Side-chain substitutions in a minibinder against an integron gene cassette protein

This site asks a binder to cover tryptophan and leucine side chains while also accommodating many carboxylates, a patch of arginines and the polar backbone of a loop. The target is an integron gene cassette protein from Pseudomonadota, and the binder is an 89-residue helical minibinder. All structures are predicted, and the binding outcomes are computed from them rather than measured.

Target sequence: MEAEDFYKETSIKITLGHLLLAWEVLSDKFSDLQSHDSLSEEERRAIWGLADLLENSLAENGVTEKPQAEWAALISKAKEYMKTVPVDFLE

Starting binder: MSKTERSEEKIAEILEESAEYIEAVEENIESYTAEEVKEKGTELHNRMKSILAEDEELNYTVVIRLIRNLVKKFQLLIEKIKRYERENQ

The two are predicted to dock like this:
């Protein structure tokens, strides 16, 4: 892998429900100083960047700027959706 | 003043306190430890989380972004202190 390859932009596909929960986890569970203790400086920057990208994608889908009560209801629905998403297991 | 306007005012006060503290640390980096800066950041984080928990009308994603930005700034400050300590050992 050449150094220039690290600058290549990639695309991933993620459902809106998955995106909502992923953002919530990063924003809640990885939003304090203690949760970052086991991460390197570089790993923190990667997680901060990912959280920003996920938030931008939420904003593009019109799923931001909601009161906490409305957000909690949205997250509850996203959790119900995620129960239907299969988890791949190697047998 | 509405409850949400009061909450937003408290958040703004926390952000001002944060900015003043960070400036003081950066101007006197040899006088601060990583642990005391981490304690201060944790205190401010917890105060913002409490305001969010007490006001259901606050815009959740906006406040969460502000909290994330505050934590990021404190983590970067801690990294600067640790770098200073390594270089002046």
């Amino acid at each position: 892998m050449e150094a220039e390859d690290f600058y290549k932009e990639t695309s991933i596909k993620i459902t809106l429900g998955h995106l909502l929960l992923a953002w919530e986890v990063l924003s809640d569970k990885f939003s304090d100083l203690q949760s970052h203790d086991s991460l390197s400086e570089e790993e923190r920057r990667a997680i901060w960047g990912l959280a920003d990208l996920l938030e931008n994608s939420l904003a593009e889908n019109g799923v931001t700027e909601k009161p906490q009560a409305e957000w909690a209801a949205l997250i509850s629905k996203a959790k119900e959706y995620m129960k239907t998403v299969p988890v791949d297991f190697l047998e | 003043m509405s409850k949400t306007e009061r909450s937003e005012e408290k958040i703004a006060e926390i952000l001002e306190e944060s900015a003043e503290y960070i400036e003081a640390v950066e101007e006197n980096i040899e006088s601060y430890t990583a642990e005391e800066v981490k304690e201060k950041g944790t205190e401010l984080h917890n105060r913002m989380k409490s305001i969010l928990a007490e006001d259901e009308e606050l815009n959740y994603t906006v406040v969460i972004r502000l909290i994330r930005n505050l934590v990021k700034k404190f983590q970067l400050l801690i990294e600067k202190i640790k770098r200073y300590e390594r270089e002046n050992q």

Each variant is made from the incumbent, the best design so far, and compared with it. Substitutions are always in the binder.

1. Leucine 52 to isoleucine and arginine 68 to lysine alter helices 2 and 3, respectively. Leu52 touches target Gln68, while Arg68 lies against target Ser27 and Ala51 and pairs with Asp52 and Glu55. With these substitutions, the binder is predicted to grip worse. The salt bridges survive, but both positions lose their packing, suggesting that shape matters alongside charge.

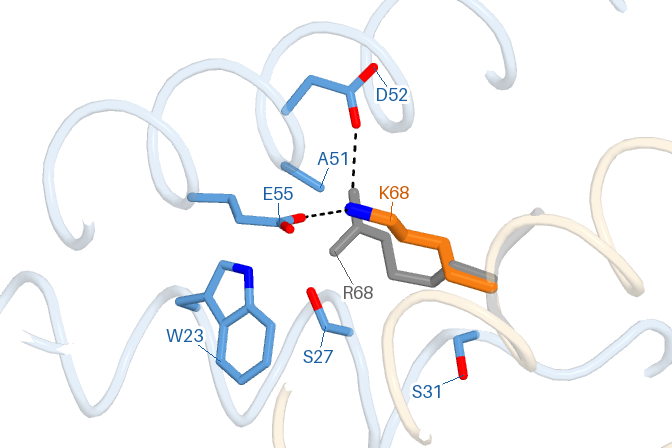
Arginine 68 to lysine, with the old side chain gray, the new one orange, and target residues including Ser27, Asp52 and Glu55 blue. Only one of the repeated predictions is pictured each time, with dashes for its possible hydrogen bonds; a bond that most other predictions lack is treated as absent in the text.

2. This variant combines glutamate 56 to isoleucine, threonine 61 to methionine and glutamine 75 to methionine. Glu56 bonds backbone to backbone with target Gln68, Thr61 touches target Trp23, Thr64 and Trp71, and Gln75 meets target Leu33, Arg44 and Trp48. The mutant is expected to bind far less avidly than the incumbent. No reliable bound arrangement emerges, leaving the cause unassigned.

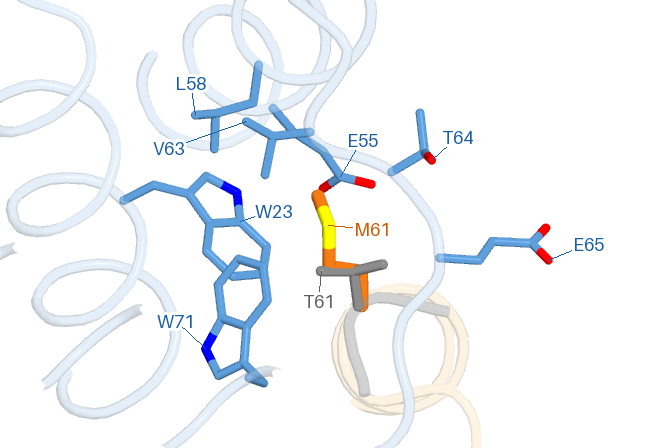
Threonine 61 to methionine near target Trp23, Thr64 and Trp71.

3. Lysine 49 to glutamate accompanies glutamate 57 to aspartate and arginine 68 to leucine. Lys49 pairs with target Asp28, Glu57 grazes target Pro67, and Arg68 bridges target Asp52 and Glu55. The modelled grip loosens sharply. The binder's placement becomes uncertain, plausibly because positive charge is withdrawn from an acidic surface.

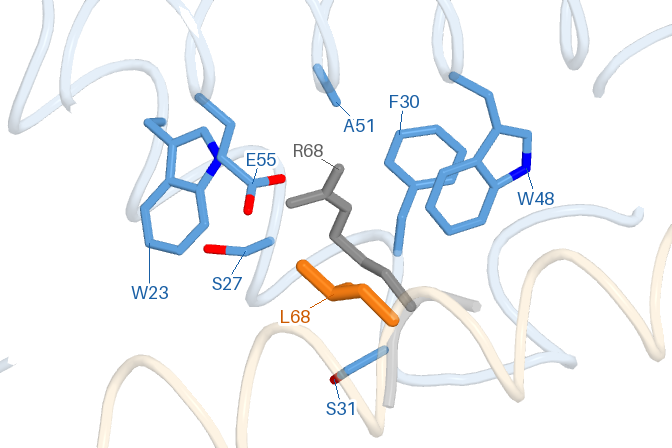
Arginine 68 to leucine near target Ser27, Ala51 and Glu55.

4. The substitutions are glutamate 57 to leucine, isoleucine 78 to asparagine and glutamate 79 to aspartate. Glu57 and Ile78 only brush the target, whereas Glu79 forms salt bridges with target Arg44 and Arg45. Predicted affinity sinks far below the incumbent's. There is no dependable complex to inspect, although the shorter aspartate may reach the arginines poorly.

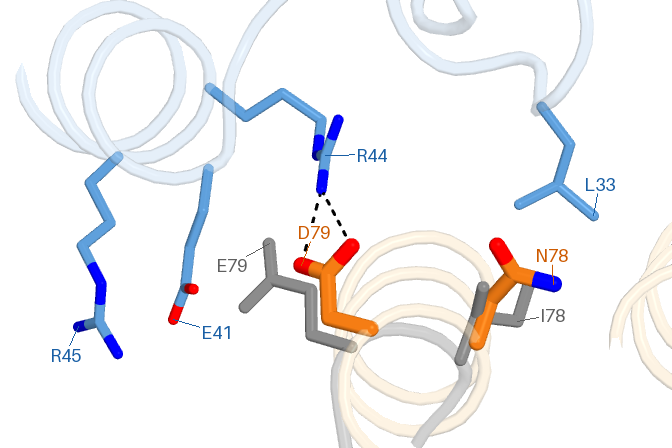
Glutamate 79 to aspartate and isoleucine 78 to asparagine near target Leu33, Arg44 and Arg45.

5. Alanine 53 to valine joins leucine 58 to alanine and arginine 68 to histidine. Ala53 skims target Gln68, Leu58 bonds to that residue's backbone, and binder Arg68 pairs with target Asp52 and Glu55. According to the structural model, binding decreases. The docking is unresolved, but histidine, shorter and mostly neutral, is probably a poor substitute for arginine between carboxylates.

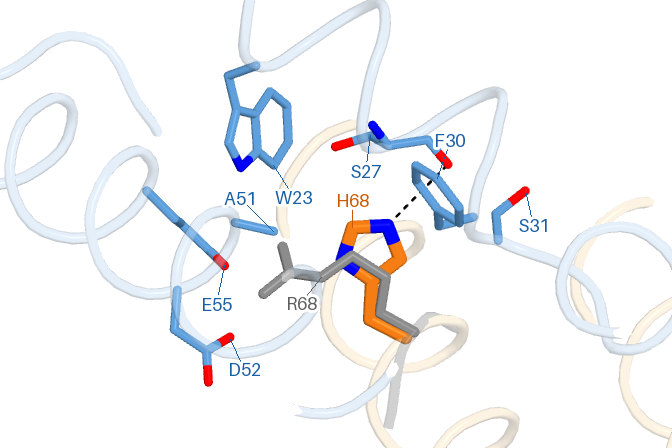
Arginine 68 to histidine near target Ser27, Asp52 and Glu55.

6. Valine 62 to alanine comes with glutamine 75 to methionine. Val62 scarcely reaches target Glu65, while Gln75 rests on target Leu33, Arg44 and Trp48. Binding is expected to increase greatly, and this variant becomes the incumbent. Met75 keeps those neighbours and adds target His36 and Asp37, while Ala62 stays peripheral. A flexible, nonpolar side chain likely suits this leucine and tryptophan patch, though neither substitution is tested alone.

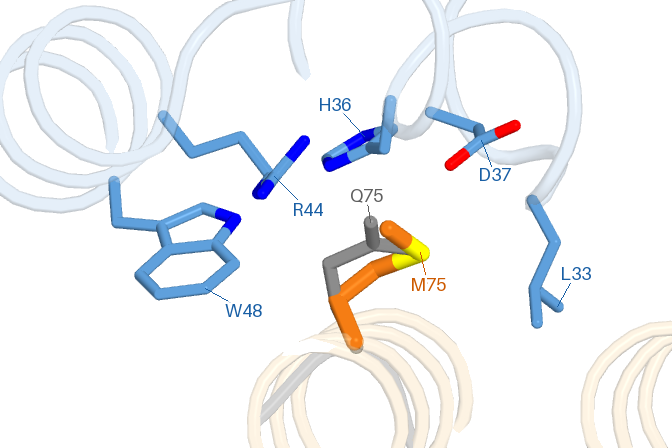
Glutamine 75 to methionine near target Leu33, His36, Arg44 and Trp48.

7. This variant carries asparagine 59 to proline, valine 71 to glutamine and lysine 72 to arginine. Asn59 hydrogen-bonds to target Glu65 and Lys66, Val71 touches target Leu33 and His36, and Lys72 lies on target Trp48. With these substitutions, the binder is predicted to grip far worse. Arg72 gains a salt bridge to target Asp52, but Pro59 lacks the asparagine's hydrogen bonds and Gln71 shifts to target Ser31 and Trp48. Either of the latter changes could outweigh the gain.

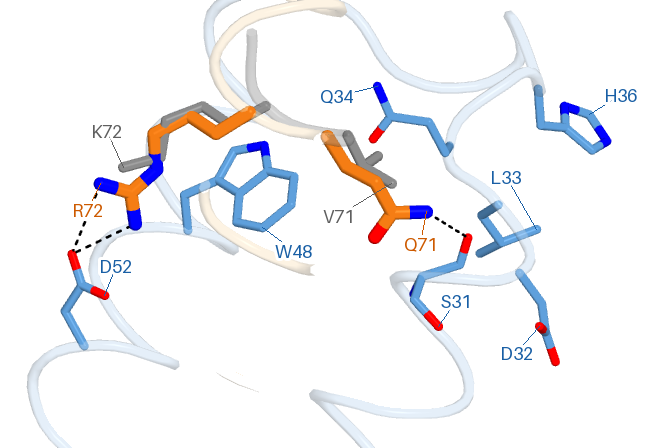
Valine 71 to glutamine and lysine 72 to arginine near target Ser31, Leu33, Trp48 and Asp52.

8. Threonine 61 to methionine is paired with valine 71 to glutamine. Thr61 contacts target Trp23 and Trp71, and Val71 contacts target Leu33 and His36. The mutant is expected to bind far less avidly than the incumbent. It cannot be placed reliably, and since both substitutions appear in earlier setbacks, neither can yet be singled out.

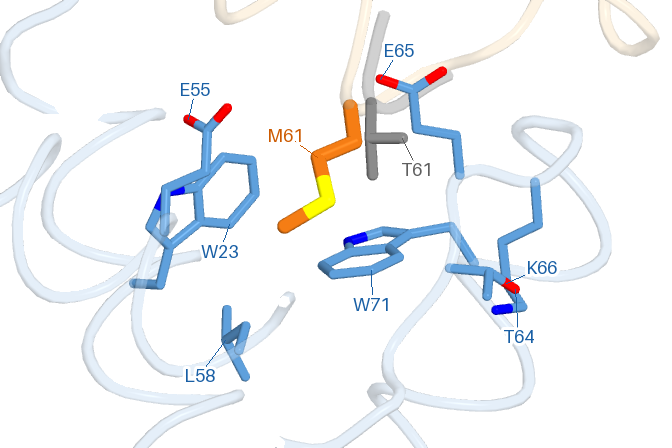
Threonine 61 to methionine near target Trp23, Glu55 and Trp71.

9. Histidine 45 to asparagine accompanies leucine 52 to lysine and lysine 82 to arginine. His45 touches target Ser31 and Asp32, Leu52 meets target Gln68, and Lys82 pairs with target Asp37. The modelled grip tightens, and all three substitutions are carried forward. Asn45 bonds to the backbone of target Ser31, Lys52 adds a hydrogen bond to target Gln68, and Arg82 preserves the salt bridge. Binder Lys49 also moves from target Asp28 to Ser31, so the benefit may come from a rearranged polar network.

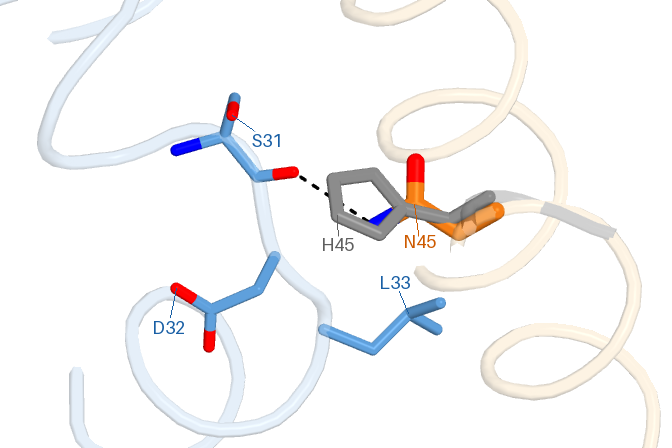
Histidine 45 to asparagine near target Ser31, Asp32 and Leu33.

10. Aspartate 55 to tyrosine is combined with phenylalanine 74 to leucine. The backbone of Asp55 bonds to target Gln68, and Phe74 covers target Leu33. Predicted affinity falls far below the incumbent's. Neither new residue holds a lasting contact, and binder Lys49 releases target Ser31. Losses at several parts of the site probably add up.

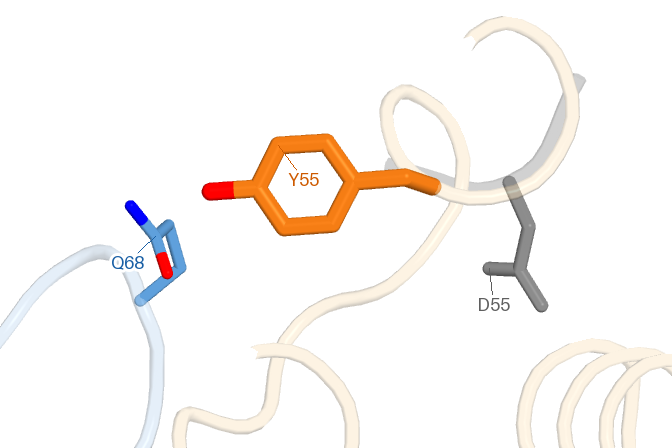
Aspartate 55 to tyrosine with target Gln68, the earlier binder superimposed on the variant's pose.

11. The substitutions are glutamate 57 to asparagine, alanine 62 to serine and glutamate 79 to lysine. Glu57 and Ala62 make little or no contact, while Glu79 pairs with target Arg44 and Arg45 beside the like-charged Glu41. According to the structural model, binding decreases greatly. Lys79 pairs with target Glu41 but abandons the arginines, which appear to be the more valuable partners.

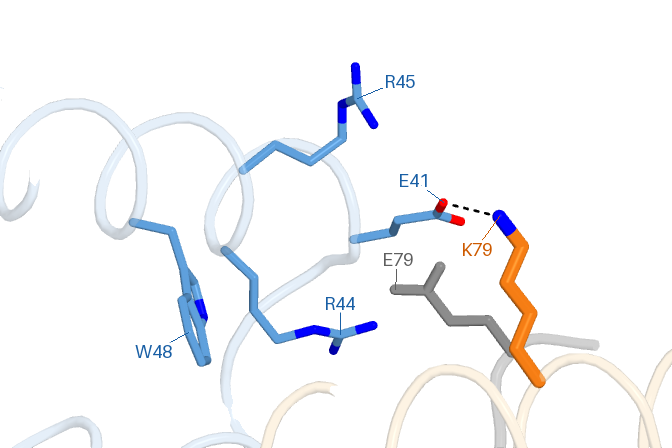
Glutamate 79 to lysine near target Glu41, Arg44 and Arg45.

12. Asparagine 59 to serine joins arginine 68 to leucine and glutamate 79 to glycine. Asn59 bonds to target Glu65, Arg68 pairs with target Asp52 and Glu55, and Glu79 with target Arg44 and Arg45. Binding is expected to decrease relative to the incumbent. Ser59 and Gly79 hardly reach the target, and Leu68 rests on target Ser27 and Ser31. Such packing apparently cannot replace the lost polar interactions.

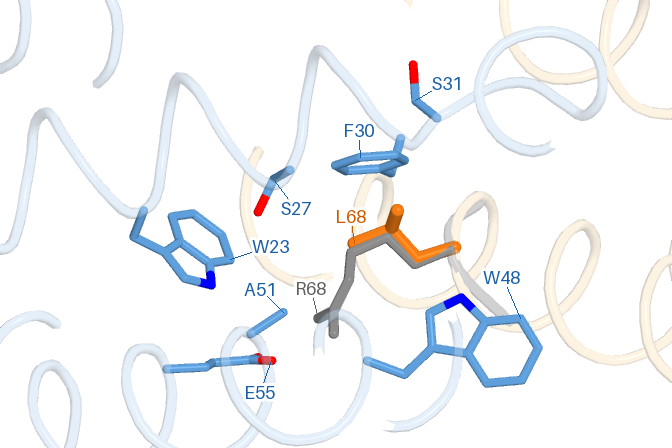
Arginine 68 to leucine near target Ser27, Ser31 and Glu55.

13. This variant combines lysine 49 to leucine, asparagine 59 to glycine and isoleucine 67 to alanine. Lys49 hydrogen-bonds to target Ser31, which Ile67 grazes, and Asn59 bonds to target Glu65. With these substitutions, the binder is predicted to grip far worse. No trustworthy complex results, possibly because leucine and glycine cannot supply side-chain hydrogen bonds.

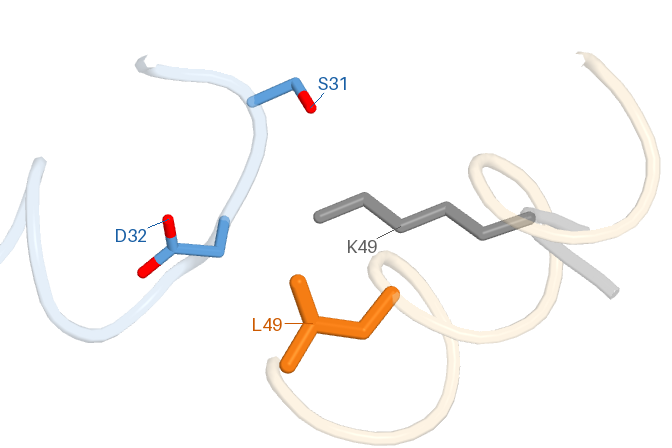
Lysine 49 to leucine near target Ser31 and Asp32, with the variant superimposed on the earlier design's pose.

14. Lysine 38 to leucine accompanies threonine 61 to methionine and lysine 72 to arginine. Lys38 engages target Gln34 and Asp37, Thr61 touches target Trp71, and Lys72 lies on target Trp48. The mutant is expected to bind more avidly and becomes the incumbent. Leu38 meets target Leu33, Met61 spans target Trp23, Glu55 and Trp71, and Arg72 bonds to the backbone of target Trp48 and pairs with Asp52. Nonpolar coverage and charge pairing may both contribute. Because Met61 and Arg72 are tolerated here, suspicion in variants 7 and 8 shifts toward their shared Gln71.

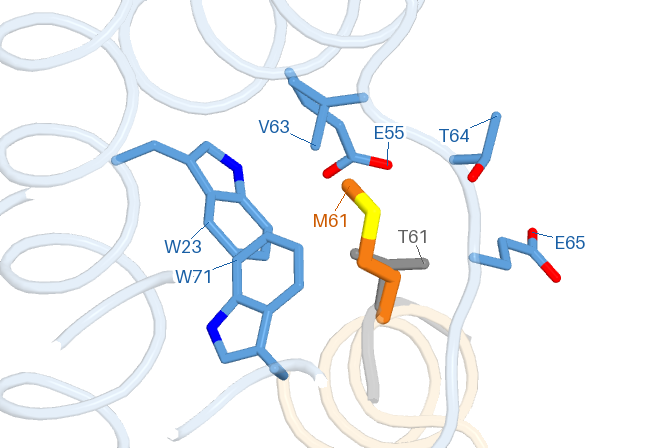
Threonine 61 to methionine near target Trp23, Glu55 and Trp71.

15. Glutamate 56 to aspartate is paired with arginine 72 to isoleucine. Glu56 bonds backbone to backbone with target Gln68 and Ala69 and leans on the latter, while Arg72 engages target Trp48 and Asp52. The modelled grip loosens. Asp56 keeps only the backbone bonds, and Ile72 only the tryptophan packing. The missing salt bridge and hydrogen bond of Arg72 likely account for part of the decline.

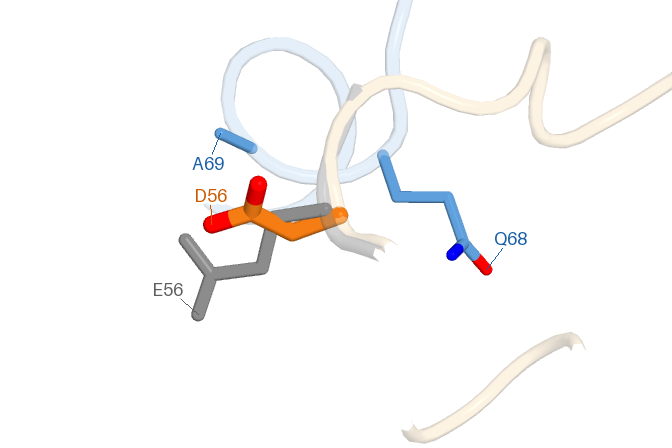
Glutamate 56 to aspartate near target Gln68 and Ala69.

16. The substitutions are lysine 52 to tyrosine, glutamate 56 to serine and valine 71 to tyrosine. Lys52 engages target Asp28 and Gln68, Glu56 target Gln68 and Ala69, and Val71 target Leu33 and His36. Predicted affinity drops far below the incumbent's. Tyr52 loses the lysine's salt bridge and side-chain hydrogen bond, and Ser56 releases target Ala69. Tyr71 additionally reaches target Ser31 and Trp48, but its bulk seemingly fails to compensate.

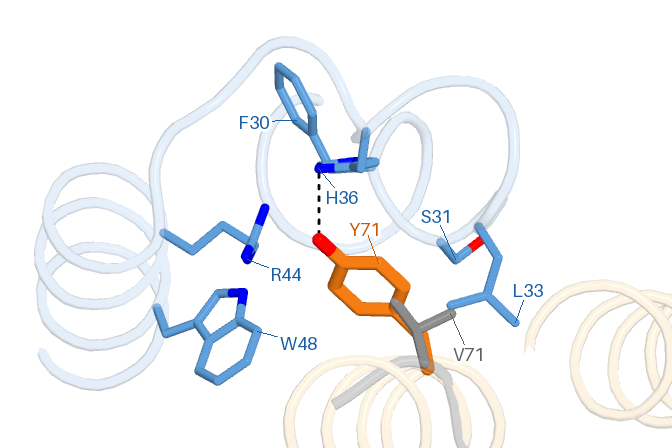
Valine 71 to tyrosine near target Ser31, Leu33, His36 and Trp48.

17. Glutamate 56 to glycine joins arginine 65 to glutamate and glutamate 79 to aspartate. Glu56 rests on target Ala69, Arg65 pairs with target Glu55 and Glu65, and Glu79 with target Arg44 and Arg45. According to the structural model, binding decreases greatly. Gly56 retains the backbone bonds, but the new glutamate faces target Glu55 and Asp79 loses target Arg45. Repulsion and shortened reach are plausible causes.

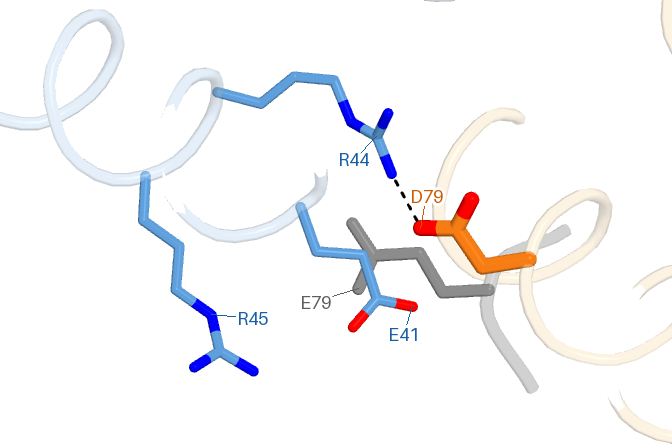
Glutamate 79 to aspartate near target Glu41, Arg44 and Arg45.

18. Asparagine 45 to aspartate comes with arginine 72 to histidine. Asn45 contacts target Ser31 and Leu33, and Arg72 engages target Trp48 and Asp52. Binding is expected to decrease steeply. Asp45 bonds to the backbone of target Leu33 but sits near Asp32, while His72 retains only the tryptophan packing. Both substitutions probably worsen the charge match.

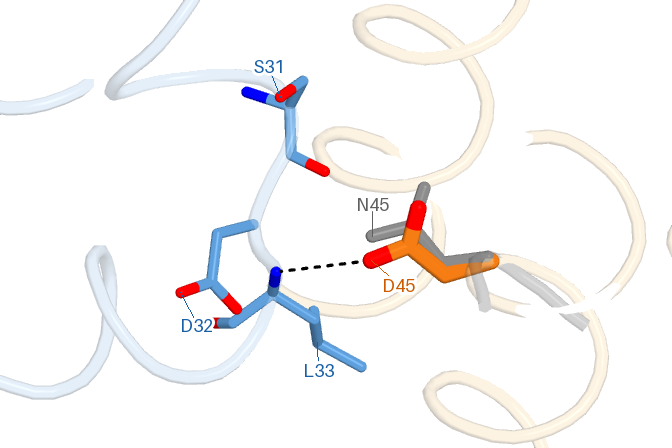
Asparagine 45 to aspartate near target Ser31, Asp32 and Leu33.

The best design is variant 14, which also carries the substitutions of variants 6 and 9. Its interface is modelled with confidence, and its predicted binding is far better than that of the starting binder.

Final binder: MSKTERSEEKIAEILEESAEYIEAVEENIESYTAEEVLEKGTELNNRMKSIKAEDEELNYMAVIRLIRNLVRKFMLLIEKIRRYERENQ

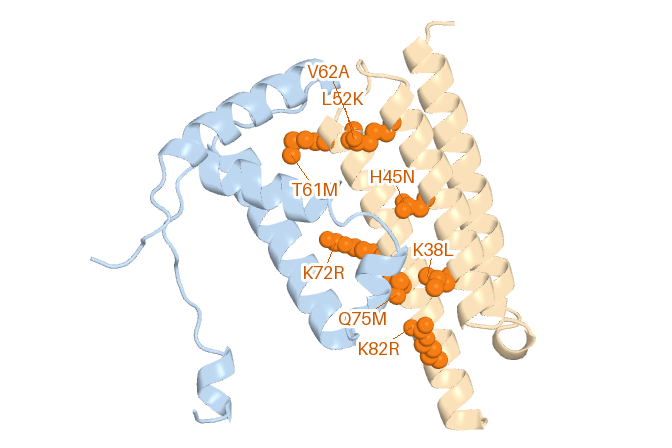
The final complex, with the target pale blue, the binder pale orange and side chains that differ from the start as orange spheres.

The predictions favor a binder whose helix 3 matches the target's charges with long side chains, although the grouped substitutions make each preference an inference. Binder Arg65, Arg68 and Arg72 face the acidic surface around target Asp52 and Glu55, Glu79 reaches target Arg44 and Arg45, and Arg82 pairs with target Asp37. Hydrophobic side chains supply the packing: binder Tyr60, Met61 and Ile64 around target Trp23, and binder Leu38, Val71, Phe74, Met75 and Leu76 over the patch formed by target Leu33 and Trp48.

Outside these patches, the predictions favor hydrogen-bond donors at binder positions 45, 49, 52 and 59, and a loop at 55 to 58 whose backbone meets target Gln68 and Ala69. They disfavor designs that replace the binder's arginines at 68 or 72, shorten or reverse the charge of Glu79, place acids at 45, 49 or 65, or put glutamine or tyrosine at 71.